Antibody edits against a Nocardia PE family protein

The target was a PE family protein from Nocardia: MGIDTNASVGGESSEIRFDSVAAINAAAQLDALAQRLENDLRLEQHTLAPAPAGSDAVSVRAAQTLTAVGESFQRNMIDGVLELRKIAANLRAQSDRVVRNEETSADEFRSRNV

The starting antibody Fv, with its heavy chain (HC) and light chain (LC) each numbered sequentially: VH: QVQLQESGPGLVKPSETLSLTCSVSGAFVIFYTWIWIRQPAGKGLEWIGRFLLADSIDYNPSLRSRVTMSVDTSKNQFSLKLTSVTAADTAVYYCARAGIFDDGDDTAVYWGQGTLVTVSS VL: DIQMTQSPATLSASVGDRVSITCRASQSISNYLAWYQQKPGKAPKLLIYKASNLASGVPSRFSGSGSGSEFTLTISSLQPDDFAIYYCQQTRSSPYTFGQGTKVEIK

This is the structural model for those sequences.
Amino acid sequence: MGIDTNASVGGESSEIRFDSVAAINAAAQLDALAQRLENDLRLEQHTLAPAPAGSDAVSVRAAQTLTAVGESFQRNMIDGVLELRKIAANLRAQSDRVVRNEETSADEFRSRNV
Amino acid sequence: QVQLQESGPGLVKPSETLSLTCSVSGAFVIFYTWIWIRQPAGKGLEWIGRFLLADSIDYNPSLRSRVTMSVDTSKNQFSLKLTSVTAADTAVYYCARAGIFDDGDDTAVYWGQGTLVTVSS
Amino acid sequence: DIQMTQSPATLSASVGDRVSITCRASQSISNYLAWYQQKPGKAPKLLIYKASNLASGVPSRFSGSGSGSEFTLTISSLQPDDFAIYYCQQTRSSPYTFGQGTKVEIK
């Protein structure tokens, strides 16, 4: 995710803020999607390895090909779900870093003004 | 429904390695953060570490030199090894799944039943 | 490491009482605090996450409050089922340390 932090529109605020609430909500949506896809993957696992239609070499090789395609699809789905989880985790980590920085700045201000 | 079950030897000799496995059903191990927590008899809870999305592992500094955690995706299992054990390592060991943001963040939401490991000669 | 200190260590109360348990962190943890209940011989059960959010299936008589470095678990009307040990845990910074526990005894 490339974030452009160039200047905000002038006048109202010169501060560019990371929106921790929006990031947390987005992470929750990504995790909900990942959960639905994981459930689908668990329910459909057995349908991706069909039995041969007959015992001849052509039928056996067709079943082997369909199984290989199914396994590739499962790997791609697993990789996709994992990527969604990583993006969600990164959003939470970045939001946590912003919250921690804001607390530090408030503490430093209070110390200096006492 | 997500279920966790710890397994391993109940008795380990001093100086040897404690090995535990957490078997997971209802979720793929690779998609979550997994935790080990222990509790000596009549005492409080100690966080051992977490396995974050198969890419990073975060250990309690007090145990870091002796602890290893790992994942076996083919068996859908999550494991703990603790080397050079002493009587101080006698405890009930729990595996847990960390919360996702909407259920809780890095809190332990799903717990195994726990398994007692005794370190004794 | 962030130290978590609970008080009191033991609390005796009657059914129907309002009781409160305090958890203090050695530094600010924002709202990254969880509360757990543990009954004898059982695994802990999550009650509250992020200081004030009630976990699924937890009775509404449980509530959490606080932020920064001081947090409170409140049971509005103590029930016989609430006899247990209660732990807080910070989840702000690894290692995710627990408080030492508060035992709630029913008179």

Every structure and binding outcome here came from prediction, and nothing was measured.

The first trial was HC Ala27→Asn/Tyr32→Glu, in CDR-H1. HC Ala27 only grazed the target's Glu38 and Arg42, while HC Tyr32 hydrogen-bonded to its Gln35, Glu38 and Arg85. The pair was predicted to destabilize the complex, and no reliable pose emerged. Trading the ring for a negative charge near Glu38 may have been costly, although the asparagine could have contributed.

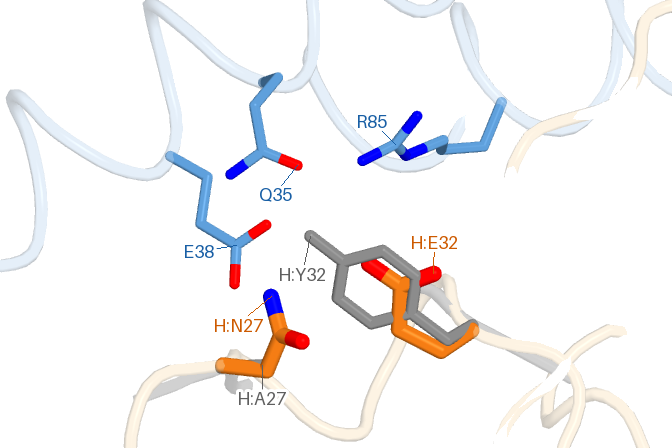
HC Ala27→Asn/Tyr32→Glu overlaid on the earlier pose near Gln35, Glu38 and Arg85, with old side chains gray, new ones orange and target residues blue. These views use one predicted model apiece and draw its polar contacts as dashes; the description keeps to bonds found in a majority of the models.

Next came HC Phe31→Tyr/Leu53→Asn. The phenylalanine lay against target Glu38, Ile78, Val81 and Leu82, and the leucine, in CDR-H2, against Arg85 and Lys86. Predicted binding was reduced, with the antibody's placement uncertain. Both edits put polar groups where hydrocarbon had met the target, and burying such groups without partners usually costs energy.

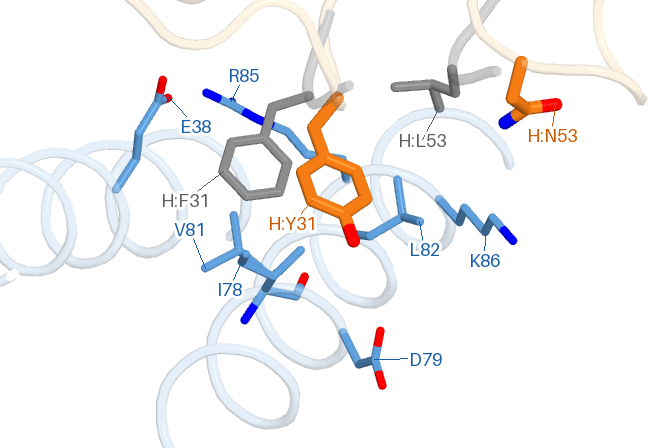
HC Phe31→Tyr/Leu53→Asn overlaid on the earlier pose, with Ile78, Val81, Leu82, Arg85 and Lys86.

Trial 3 combined HC Phe31→Tyr with LC Ser30→Asp, at a CDR-L1 serine that hydrogen-bonded to target Glu103. This was predicted to destabilize the complex, and the pose was unresolved. The tyrosine's hydroxyl may have suited the greasy patch poorly, but the aspartate might also have repelled Glu103.

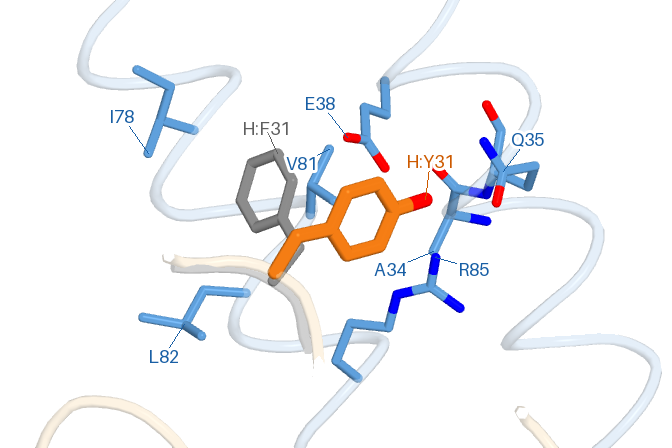
HC Phe31→Tyr overlaid on the earlier pose beside Glu38, Ile78, Val81 and Leu82.

HC Phe31→Trp/Phe101→Trp enlarged the ring over that same patch, along with a CDR-H3 ring that touched target Ala28. Predicted binding fell, and there was no dependable structure to inspect. One reading was that HC 31 had little room for anything larger than phenylalanine, though the other tryptophan could have been responsible.

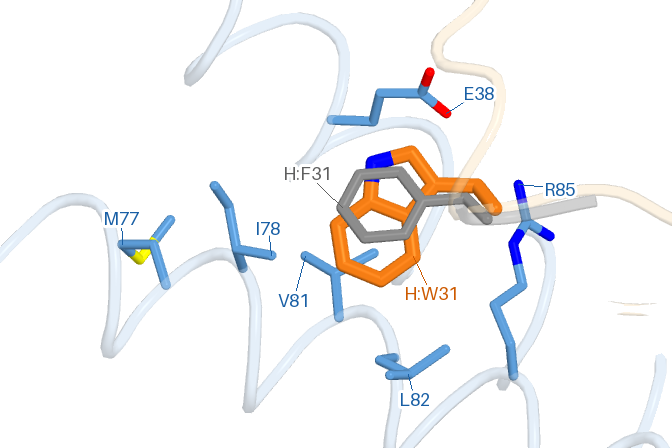
HC Phe31→Trp overlaid on the earlier pose among Glu38, Ile78, Val81 and Leu82.

Trial 5 was HC Phe101→Arg/LC Arg92→Tyr. The phenylalanine rested on target Ala28. The arginine, in CDR-L3, formed a salt bridge with target Glu103 but also pressed against the like-charged Arg100. Predicted binding was essentially unchanged. HC Arg101 reached target Ile24 and Arg92 and made a salt bridge with Asp96, while LC Tyr92 lay against Arg100. The new bridge and the relief of repulsion may simply have balanced the contacts given up.

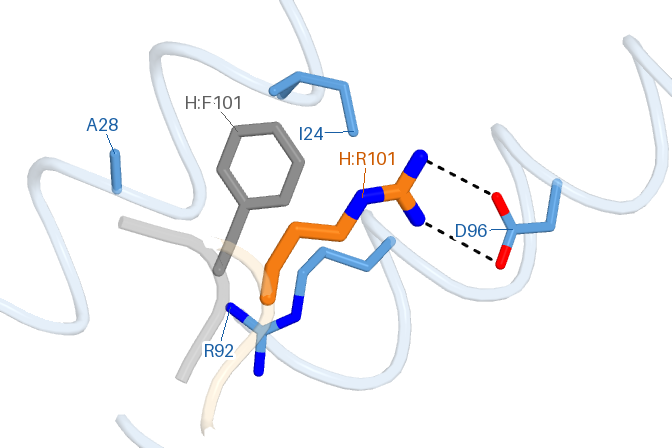
HC Phe101→Arg with target Ile24, Ala28, Arg92 and Asp96.

HC Gly26→Glu/LC Tyr32→His changed two residues at the margins, the glycine skimming target Arg42 and the tyrosine skimming Asp96. The complex was predicted to be about as stable as before. The glutamate still only brushed Arg42, and the histidine brushed Asp96 and Arg100, so neither seemed engaged enough to matter.

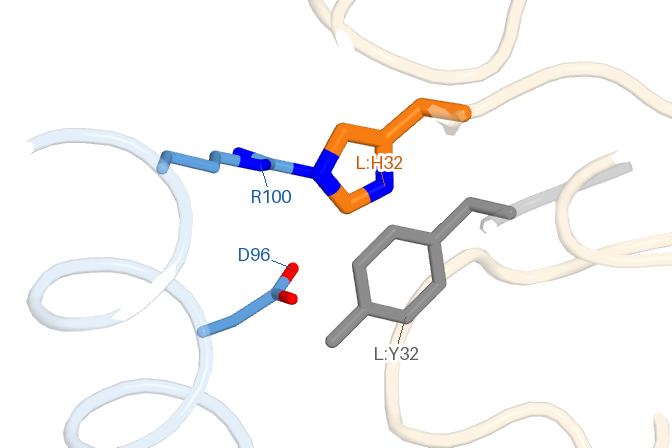
LC Tyr32→His near Asp96 and Arg100.

In HC Tyr32→His/LC Ser30→Tyr, the edits replaced the ring bonded to target Gln35, Glu38 and Arg85 and the serine bonded to Glu103. Predicted binding held level, though the pose shifted. The histidine kept its hold on Glu38 alone, while LC Tyr30 met Arg100 and hydrogen-bonded to Glu108. HC Ile30, Phe31 and Phe101 gained contacts with Ile78, Leu41 and Arg92, respectively, as CDR-H2 let go of Arg85 and Lys86. These gains and losses apparently cancelled.

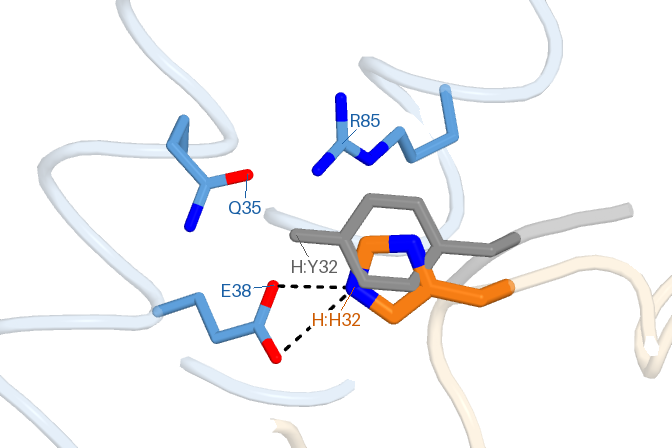
HC Tyr32→His with Gln35, Glu38 and Arg85.

Trial 8 made LC Tyr32→Glu/Arg92→Trp. The tyrosine had little contact with target Asp96, and the arginine sat against Arg100 while pairing with Glu103. These edits were predicted to stabilize the complex, and the variant became the best design so far. LC Trp92 lay against Arg100, with a backbone hydrogen bond to it as well. A broad ring suits arginine's flat, charged end, so this seemed the likelier source of the gain, especially as LC Glu32 sat near the like-charged Asp96. Neither edit was tested alone, however.

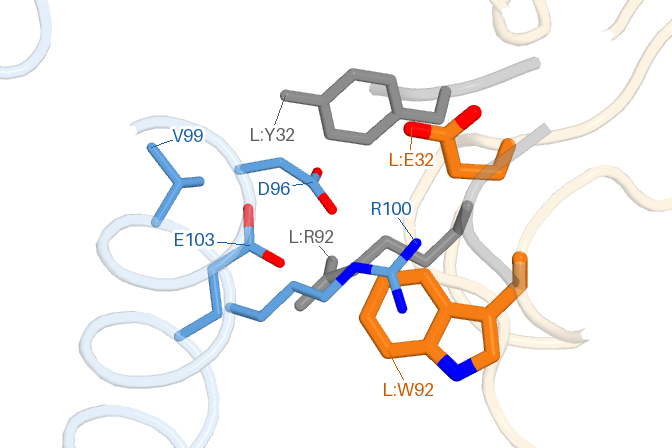
LC Tyr32→Glu/Arg92→Trp with Asp96, Val99, Arg100 and Glu103.

On that new background came HC Tyr32→Asp/Asp55→Tyr. The tyrosine bonded to target Gln35, Glu38 and Arg85, and the aspartate, in CDR-H2, made a salt bridge with Lys86. Predicted binding was greatly reduced, and no trustworthy pose remained. A short acid probably could not replace the ring beside Glu38, and the charge partner of Lys86 had been removed too.

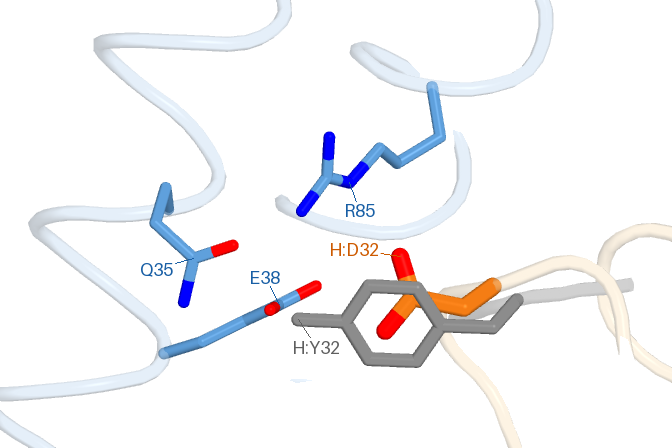
HC Tyr32→Asp beside Gln35, Glu38 and Arg85.

HC Phe28→Ser/Tyr32→Arg changed that tyrosine together with a CDR-H1 phenylalanine that spread across target Glu38, Leu41, Arg42 and Gln45. The prediction was a severely destabilized complex with no settled placement. Serine was presumably too small to cover that stretch of helix, and an arginine, though complementary to Glu38, risked repelling Arg85.

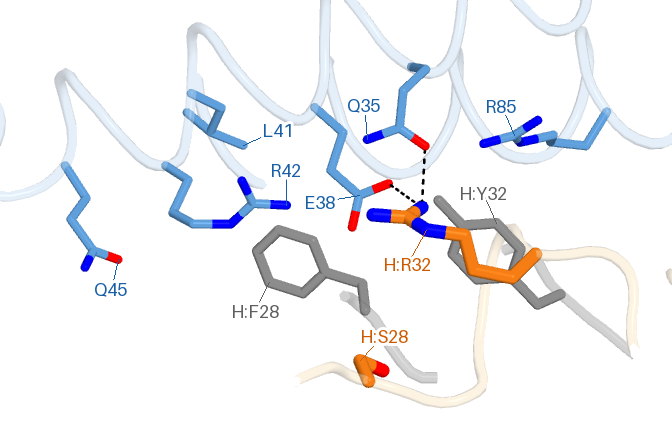
HC Phe28→Ser/Tyr32→Arg with Gln35, Glu38, Leu41, Arg42, Gln45 and Arg85.

Trial 11 was HC Tyr32→Leu/LC Trp92→Phe, at the rings resting against target Glu38 and Arg85 and against Arg100, respectively. Predicted binding dropped sharply, and the pose was indeterminate. Leucine could make none of the tyrosine's side-chain hydrogen bonds, which offered a likely explanation, although the smaller LC ring may have added to the loss.

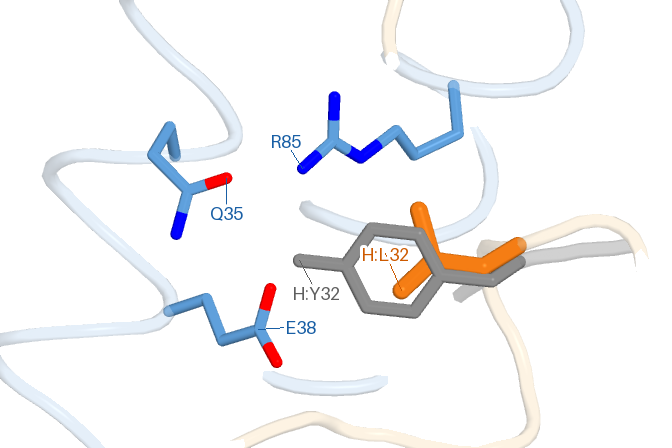
HC Tyr32→Leu overlaid on the earlier pose near Gln35, Glu38 and Arg85.

HC Phe31→Leu/LC Ser30→Gly trimmed the residue lying on target Glu38, Ile78, Val81 and Leu82 and removed the hydroxyl bonded to Glu103. Predicted binding improved, making this the best design so far. HC Leu31 kept those neighbors and added a backbone hydrogen bond to Arg85, while HC Phe28 now reached Ile78. LC Gly30 made no lasting contact. A more compact hydrophobic residue may have let CDR-H1 seat better, consistent with the tyrosine and tryptophan results, though the glycine's share was unknown.

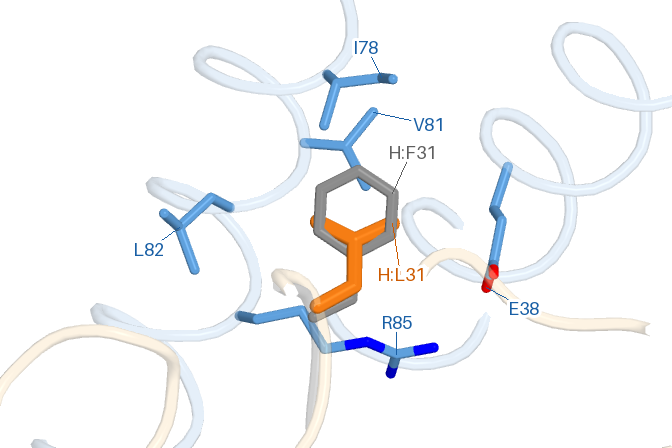
HC Phe31→Leu among Glu38, Ile78, Val81, Leu82 and Arg85.

HC Phe28→Tyr/Tyr32→Phe then added a hydroxyl to the ring spanning target Glu38, Leu41, Arg42, Gln45 and Ile78, and took one from the ring bonded to Gln35, Glu38 and Arg85. The exchange was predicted to destabilize the complex. HC Tyr28 gained a hydrogen bond to Gln74 but left Gln45, and HC Ile30 slipped off Leu82. HC Phe32 still touched Glu38 and Arg85 but made no hydrogen bonds, suggesting that a ring alone was not enough there.

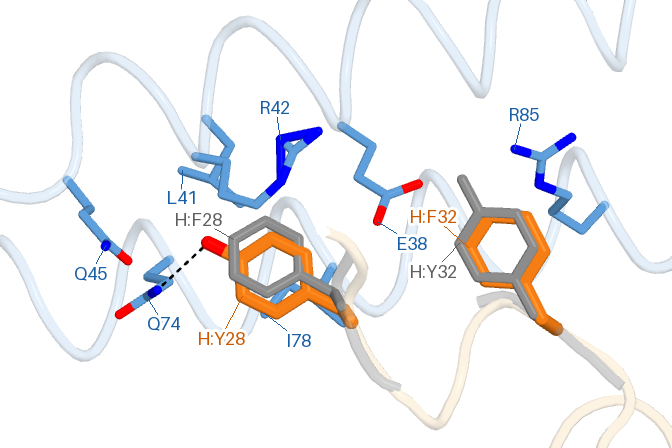
HC Phe28→Tyr/Tyr32→Phe with Glu38, Leu41, Arg42, Gln45, Gln74, Ile78 and Arg85.

Trial 14 was HC Asp103→Gly/LC Glu32→Tyr. The aspartate, in CDR-H3, had no consistent target contact, and the glutamate sat near target Asp96. The pair was predicted to stabilize the complex and was carried forward as the best design so far. The restored LC Tyr32 now hydrogen-bonded to Asp96 and nestled against it, Val99 and Arg100. LC Thr91 gained a backbone hydrogen bond to Arg100 and HC Asp102 met Ile24, while HC Asp55 drew away from Lys86. Replacing repulsion with a hydrogen bond plausibly helped, and HC Gly103, itself out of contact, may have let its loop adjust.

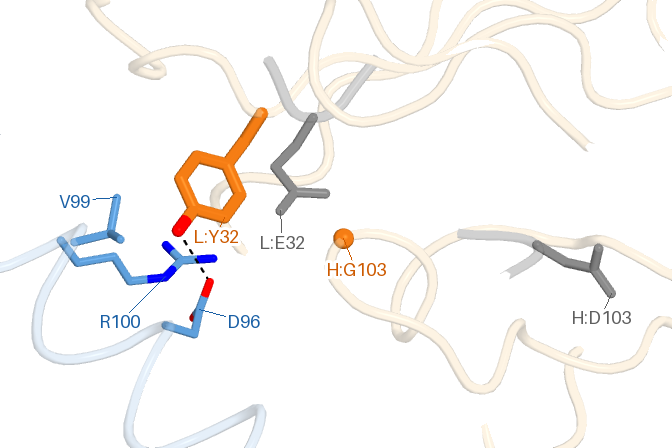
HC Asp103→Gly/LC Glu32→Tyr with Asp96, Val99 and Arg100.

HC Gly26→Tyr/Leu53→Phe placed rings where the glycine grazed target Arg42 and the leucine lay along Leu82, Arg85 and Lys86. There was no appreciable change in predicted binding. HC Tyr26 leaned on Arg42 and made a backbone hydrogen bond with it, and HC Phe53 extended the leucine's reach to Ala89. Why the added contacts brought no benefit was unclear.

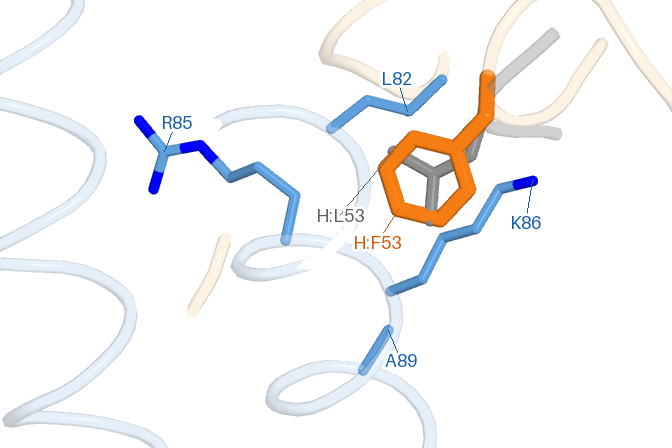
HC Leu53→Phe along Leu82, Arg85, Lys86 and Ala89.

Trial 16 was HC Leu31→Met/Asp105→Leu. In the best design so far, the leucine touched target Glu38, Val81 and Leu82, and the CDR-H3 aspartate formed a salt bridge with target Arg92. The edits were predicted to destabilize the complex substantially. HC Met31 reached Ile78 but lost Leu82, and HC Leu105 only skimmed Ala89 and Arg92. HC Ile100 gained a backbone hydrogen bond to Arg92, but that apparently could not offset the missing salt bridge, the more flexible methionine, or both.

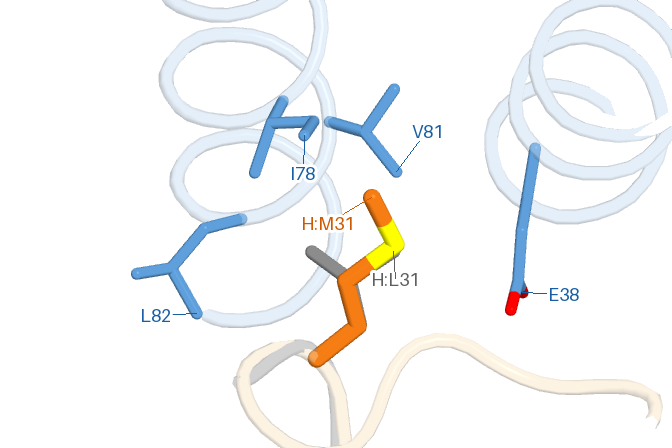
HC Leu31→Met among Glu38, Ile78, Val81 and Leu82.

The overall best design came from trial 14. It differed from the start by HC Phe31→Leu/Asp103→Gly and LC Ser30→Gly/Arg92→Trp, and its predicted binding was greatly improved, with a confidently modelled interface.

Its sequence was: VH: QVQLQESGPGLVKPSETLSLTCSVSGAFVILYTWIWIRQPAGKGLEWIGRFLLADSIDYNPSLRSRVTMSVDTSKNQFSLKLTSVTAADTAVYYCARAGIFDGGDDTAVYWGQGTLVTVSS VL: DIQMTQSPATLSASVGDRVSITCRASQSIGNYLAWYQQKPGKAPKLLIYKASNLASGVPSRFSGSGSGSEFTLTISSLQPDDFAIYYCQQTWSSPYTFGQGTKVEIK

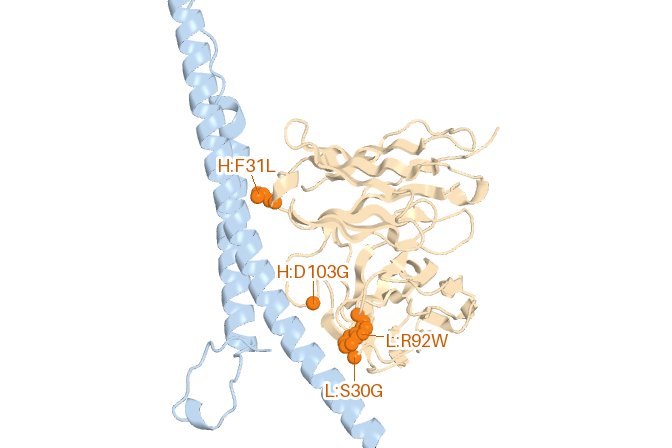
The whole final complex, with the target pale blue, the antibody pale orange and side chains that differ from the start as orange spheres.

For this helical target, the predictions favored a firm hold by CDR-H1: phenylalanine at HC 28 across target Glu38, Leu41, Arg42 and Ile78, isoleucine at HC 30 on Leu82, and a compact leucine at HC 31 by Val81 and Leu82. HC 32 appeared to need a ring that could hydrogen-bond to Glu38. Tyrosine also engaged Arg85, and histidine was the only replacement seen without a predicted loss.

Further along the target, they favored a hydrophobic residue at HC 53 against Leu82, Arg85 and Lys86, and an aspartate at HC 105 paired with target Arg92. Around target Asp96 and Arg100, they favored tyrosine at LC 32 and tryptophan at LC 92, supported by the backbone of LC Thr91.

Because the edits came in pairs, each preference remained an inference. On that basis, the predictions argued against rings larger than phenylalanine at HC 31, charged or purely hydrophobic residues at HC 32, shrinking HC 28, and like charges facing Asp96 or Arg100. Extra contacts at the rim brought no predicted advantage.